Engineer: A phenylalanine just after the N-terminal methionine stands out on this target, a Roadblock/LAMTOR2 domain-containing protein from Verrucomicrobiota. Our binder is a nanobody, and both chains are numbered sequentially.

Target: MFENIELSELEERGFIGAIACSSNGTVIESTSDDLEVFGSVLSYISQVADMIGEPFGMDSIEEVHLESANTKAVCIPQEEECLGMLCHSRANVDEILGELLT

Starting nanobody: QVQLQESGGGVVGPGGSLRLACAFSGRSFSLFPMAWFRQTPGEERDFVAAIKANGGSTSYGDFVEGRFTITRDNAKNTVNLQMNFLKPEDTADYYCAAKSILSGDPDDLYWGQGTQVTVSS

Analyst: That is the target's Phe2, which all three CDRs touch. Every structure and binding effect here is computed, not measured.

Engineer: Trial 1 changes binder Ser28 to Thr, Leu31 to Ala and Gly104 to Arg. What happens?

Analyst: It scores far below the start, with no reliable pose. CDR1's Ser28 and Leu31 originally rest against target Gln78 and Glu81. Alanine may give up that packing, but the changes can't be separated.

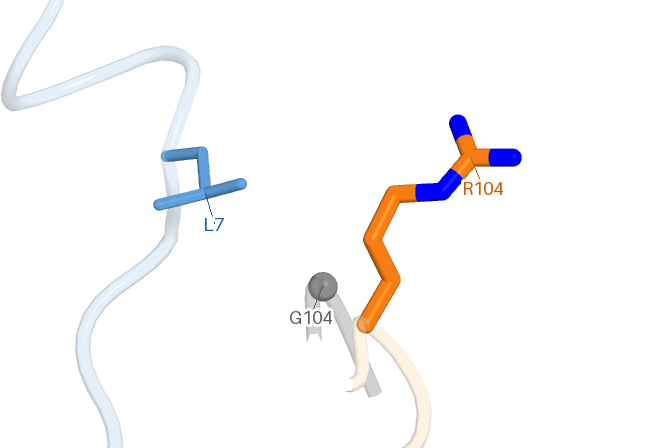
Gly104 to Arg near target Leu7, overlaid on the earlier pose, with the old side chain gray, the new orange and the target blue. In every panel, a dashed line is a polar contact in that particular model; only those that persist from model to model count as bonds in the text.

Engineer: Trial 2 takes Asn54 to Lys, Lys99 to Arg and Leu102 to Ser?

Analyst: Predicted affinity is much lower, and the pose is uncertain. CDR3's Leu102 ordinarily covers target Ala18, Ile19 and Leu83, a nonpolar strand surface that serine probably suits poorly.

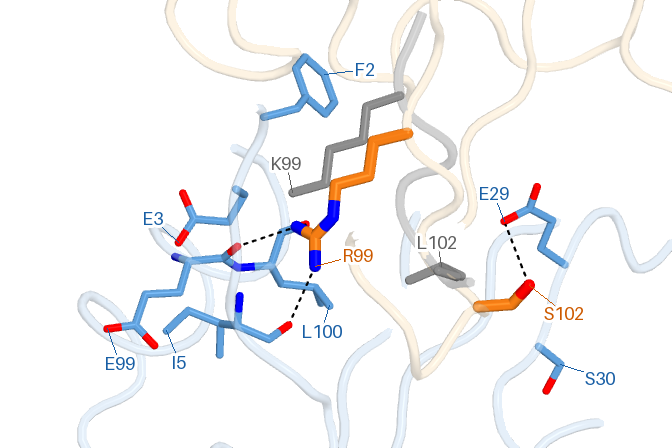
Leu102 to Ser and Lys99 to Arg, with target Phe2, Glu3 and Glu29.

Engineer: What about trial 3, Ser28 to Arg, Ala35 to Glu and Leu102 to Trp?

Analyst: It is expected to reduce affinity sharply, and no dependable pose emerges. Glutamate could put charge beside target Phe2, where Ala35 sits, and tryptophan may overfill leucine's place.

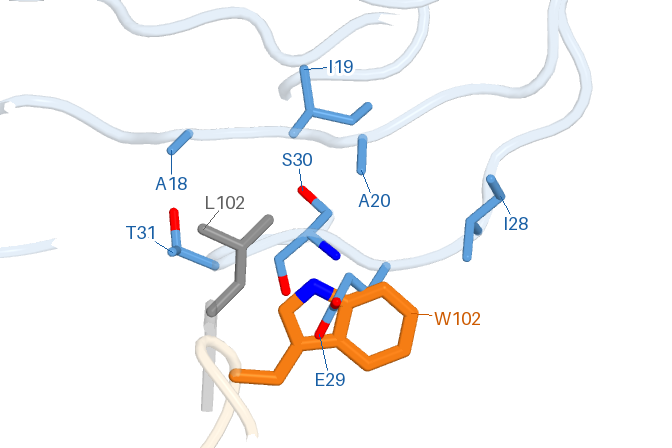
Leu102 to Trp, overlaid on the earlier pose, with target Ala18, Ile19 and Glu29.

Engineer: Trial 4 is Arg27 to Tyr alone?

Analyst: That scores far below the start, without a trustworthy pose. In CDR1, Arg27 forms salt bridges with target Glu29 and Glu81, which neutral tyrosine cannot replace.

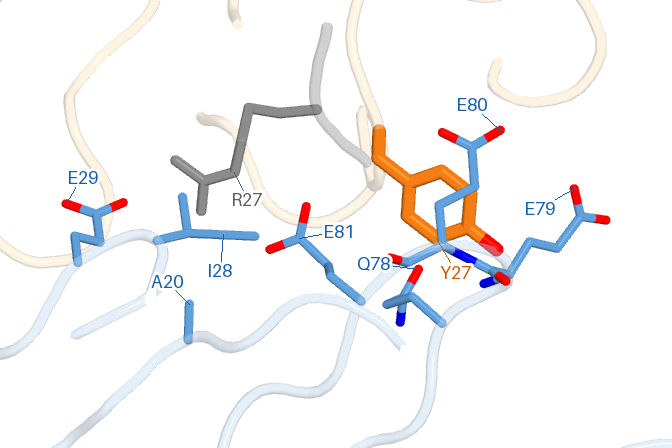
Arg27 to Tyr, overlaid on the earlier pose, with target Glu29 and Glu81.

Engineer: And Lys99 to Ser, in trial 5?

Analyst: It is predicted to diminish binding greatly, leaving the pose unresolved. CDR3's Lys99 lies against target Phe2 and hydrogen-bonds to the backbone of Glu3 and Thr102. Serine presumably lacks the reach.

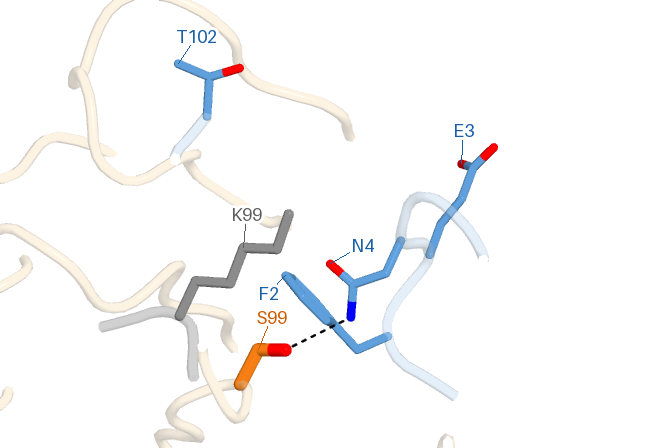
Lys99 to Ser, with target Phe2, Glu3 and Thr102.

Engineer: Trial 6 changes Gly104 to Phe?

Analyst: Predicted affinity is higher, making this the running best. The CDR3 glycine only grazes target Glu6 and Leu7. The ring nestles against Ile5, Leu7, Leu10, Thr31 and Leu100, probably burying a largely hydrophobic patch.

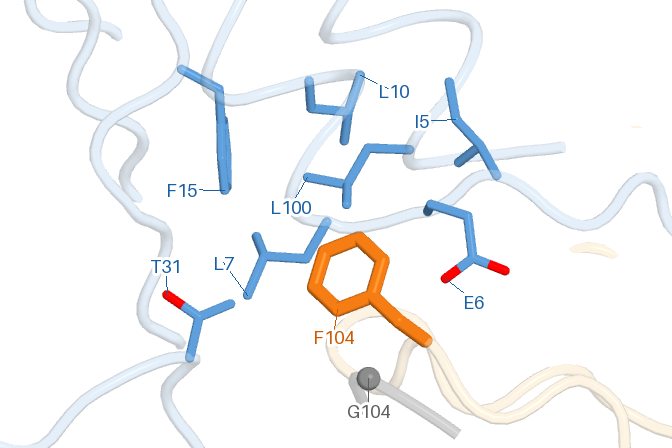
Gly104 to Phe, with target Ile5, Leu7, Leu10 and Leu100.

Engineer: Trial 7 adds Leu31 to Phe, Pro33 to Ala and Leu109 to Ile?

Analyst: It scores above the running best, and all are carried forward. Phe31 keeps leucine's contacts and adds target Ile76 and Leu83, plausibly burying more nonpolar surface. Ala33 and Ile109 still touch target Phe2. Individual credit remains open.

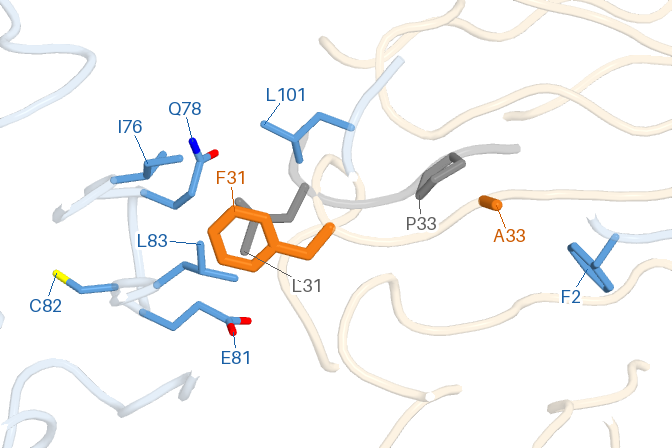
Leu31 to Phe and Pro33 to Ala, with target Phe2, Ile76 and Leu83.

Engineer: In trial 8, Phe31 to Leu, Ala53 to Trp and Asn54 to Ser?

Analyst: Together they are expected to reduce affinity substantially. Leu31 shifts to target Ala20 and Ile28, and binder Arg27 loses its bridge to Glu81. In CDR2, Trp53 reaches target Gln78, while Ser54 gives up a backbone bond to Leu101.

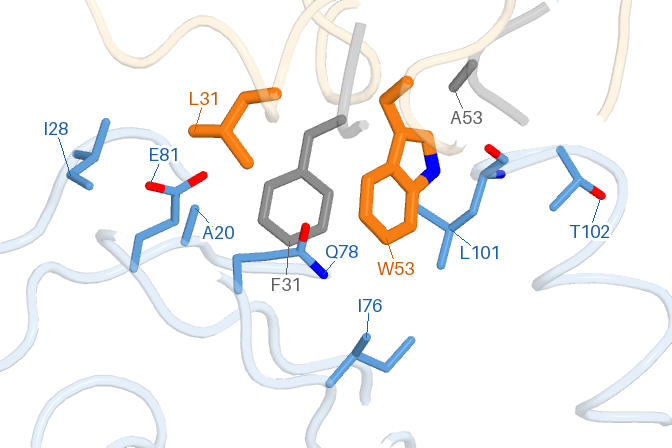
Phe31 to Leu and Ala53 to Trp, with target Ala20, Ile28 and Leu101.

Engineer: Trial 9 has Arg27 to Lys, Ala50 to Pro and Phe104 to Gly?

Analyst: Predicted affinity is far lower, with no credible pose. Glycine surrenders the ring's packing around target Leu7, but the start docks with glycine, so shortening Arg27 or straining CDR2 with proline probably contributes.

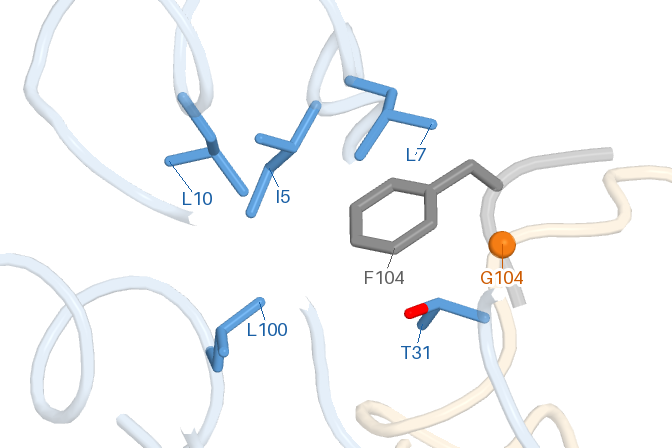
Phe104 to Gly, overlaid on the earlier pose, with target Ile5, Leu7 and Leu10.

Engineer: How does trial 10 fare, with Arg27 to His, Ala97 to Phe and Lys99 to Val?

Analyst: It scores far below the running best and can't be placed confidently. Mostly neutral histidine is unlikely to preserve arginine's salt bridges, and the other changes may disturb packing around target Phe2.

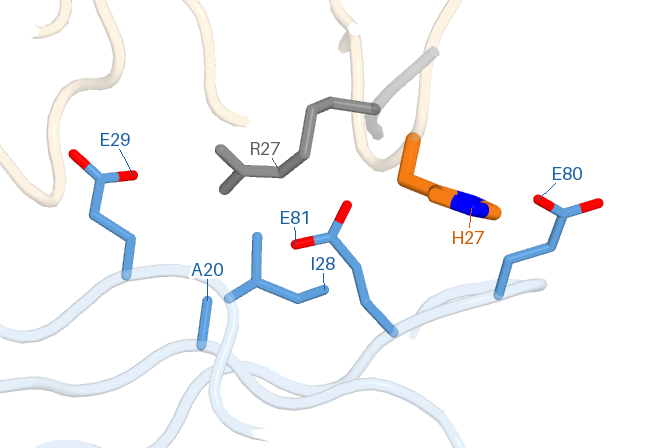
Arg27 to His, overlaid on the earlier pose, with target Glu29 and Glu81.

Engineer: Trial 11 brings Ser28 to Asp, Lys52 to Arg and Phe104 to Thr?

Analyst: This is predicted to diminish binding markedly. Asp28 puts negative charge beside target Glu81, CDR2's Arg52 lacks lysine's salt bridge to Glu3, and Thr104 retains only Thr31 from the ring's patch. Each could hurt.

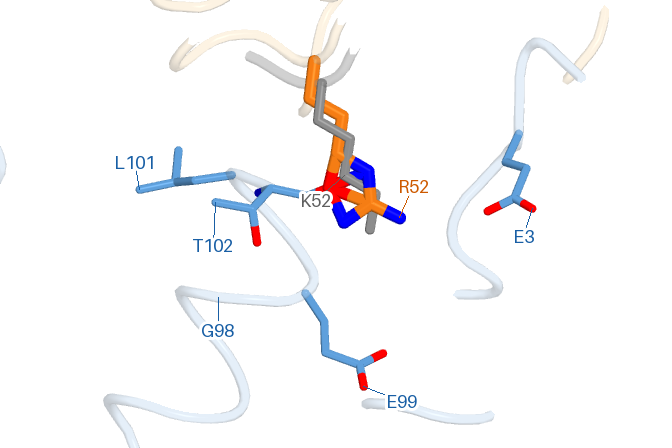
Lys52 to Arg, with target Glu3 and Thr102.

Engineer: Trial 12 uses Arg27 to Glu, Lys99 to Arg and Leu102 to Lys?

Analyst: Predicted affinity is much lower, and the placement is unreliable. Glu27 would face the target glutamates that arginine pairs with, while Lys102 would bring charge onto leucine's nonpolar surface.

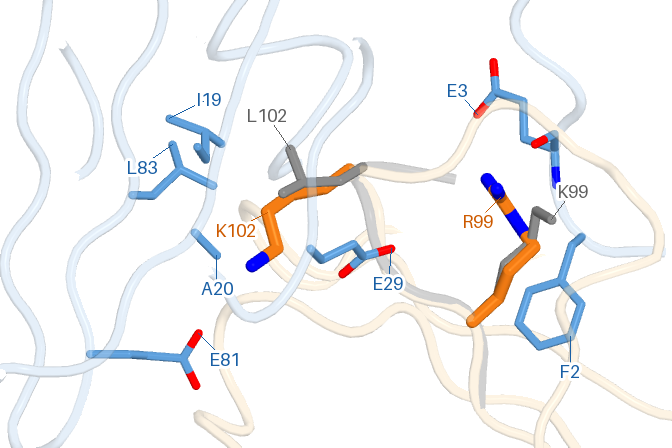
Leu102 to Lys and Lys99 to Arg, overlaid on the earlier pose, with target Phe2, Ile19 and Leu83.

Engineer: What of Ser28 to His, Ala35 to Val and Asn54 to Thr, in trial 13?

Analyst: They score far below the running best, with no convincing pose. Histidine may disrupt serine's hydrogen bonding to target Glu81, and valine may crowd Phe2.

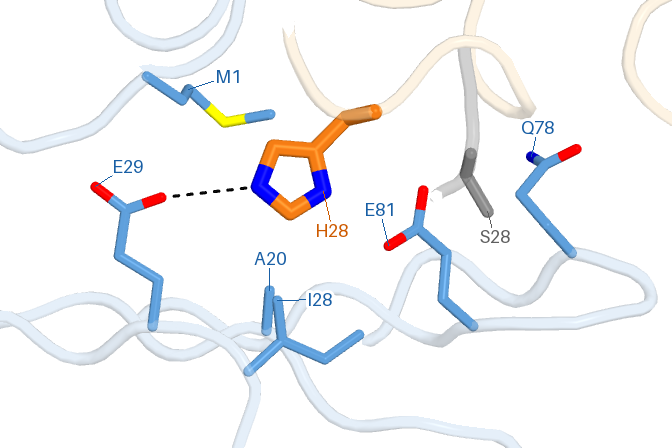
Ser28 to His, with target Gln78 and Glu81.

Engineer: Trial 14 changes Arg27 to Leu, Ala97 to Val and Leu102 to Met?

Analyst: It is expected to reduce affinity steeply, and the pose is doubtful. Leucine cannot make arginine's salt bridges to target Glu29 and Glu81, so the milder changes may not be responsible.

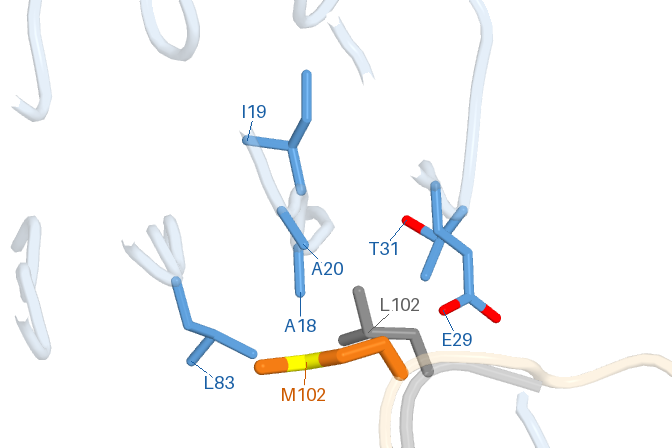
Leu102 to Met, overlaid on the earlier pose, with target Ala18, Ile19 and Leu83.

Engineer: Trial 15 combines Ser30 to Arg, Met34 to Ala and Ala53 to Trp?

Analyst: It is predicted to boost binding and becomes the running best. Where Ala53 touches target Leu101, Trp53 meets nonpolar Ile76 and Leu97, and binder Asn54 now hydrogen-bonds to the backbone of Leu97 and Gly98. Arg30 trades a hydrogen bond for packing on target Gln78, while Ala34 stays peripheral. Trp53 also appears in trial 8, so its surroundings seem to matter.

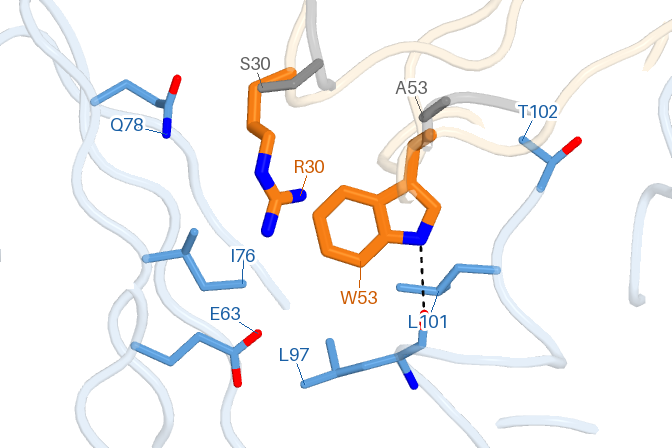
Ala53 to Trp and Ser30 to Arg, with target Ile76, Gln78 and Leu97.

Engineer: Trial 16 is Phe31 to Leu by itself?

Analyst: Predicted affinity is far lower. Leucine loses target Ile76 and Cys82, and binder Trp53 also leaves Ile76. This isolates the ring's value and suggests it supports CDR2's packing too.

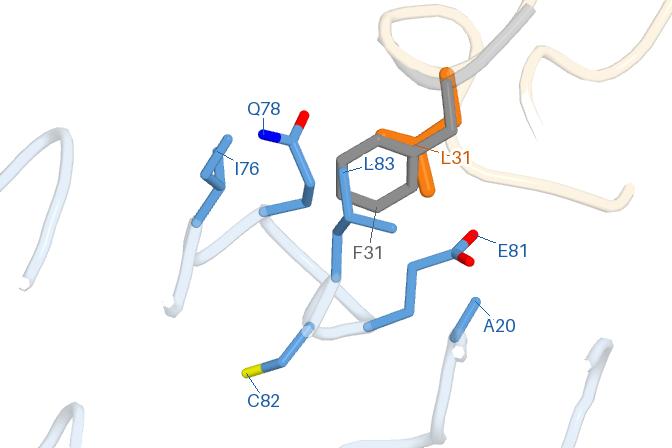
Phe31 to Leu, with target Ile76, Cys82 and Leu83.

Engineer: Trial 17 takes Phe31 to Tyr, Ala33 to Lys and Asn54 to Ser?

Analyst: It scores far below the running best. Tyr31 hydrogen-bonds to the backbone of target Ile76 and Leu83, and Lys33 to that of Glu3. But Ser54 lacks asparagine's bonds, and Trp53 leaves target Ile76 and Leu97. The new polar contacts apparently don't compensate.

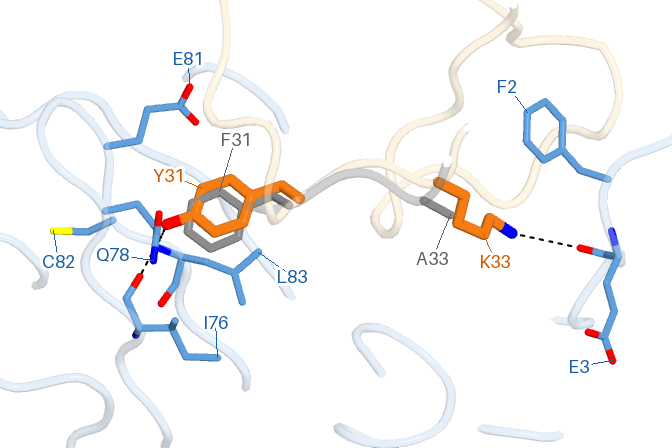
Phe31 to Tyr and Ala33 to Lys, with target Glu3, Ile76 and Leu83.

Engineer: And trial 18, Ala35 to Val, Ala97 to Leu and Ser103 to Gly?

Analyst: These are expected to reduce affinity greatly. Val35 and Leu97 still touch target Phe2, and Gly103 gains a backbone bond to Glu29, but binder Lys52 loses its bridge to Glu3. Crowding around Phe2 is plausible, though the contacts don't establish it.

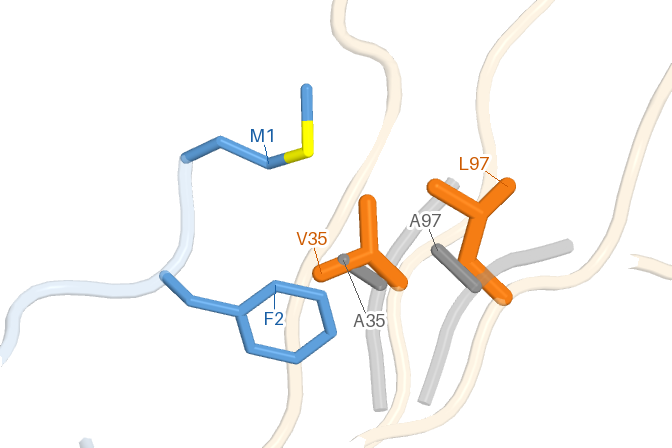
Ala35 to Val and Ala97 to Leu, with target Met1 and Phe2.

Engineer: Which design is best overall?

Analyst: Trial 15's, which keeps the changes from trials 6 and 7. It scores far above the start, with a confidently predicted interface.

Final nanobody: QVQLQESGGGVVGPGGSLRLACAFSGRSFRFFAAAWFRQTPGEERDFVAAIKWNGGSTSYGDFVEGRFTITRDNAKNTVNLQMNFLKPEDTADYYCAAKSILSFDPDDIYWGQGTQVTVSS

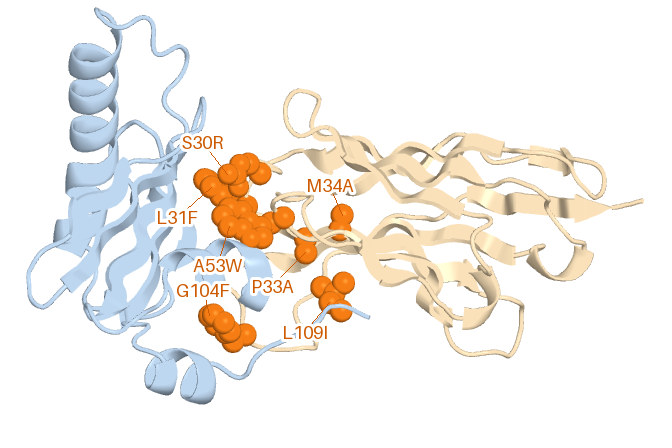
The final complex, with the target pale blue, the binder pale orange and changed side chains as orange spheres.

Engineer: So what does this target want?

Analyst: The predictions favor binder Phe104 on the patch around target Leu7, Phe31 against Ile76 and Leu83, Arg27 between Glu29 and Glu81, and long Lys99 beside Phe2. Single changes support each.

Combined changes suggest keeping binder Leu102 on the nonpolar strands, Trp53 and Asn54 by target Leu97, Lys52 near Glu3, and small Ser28 at Glu81. They argue against acidic side chains facing the target's glutamates, polar replacements on its hydrophobic patches, and extra bulk at binder positions 35 and 97, where alanines leave room for Phe2.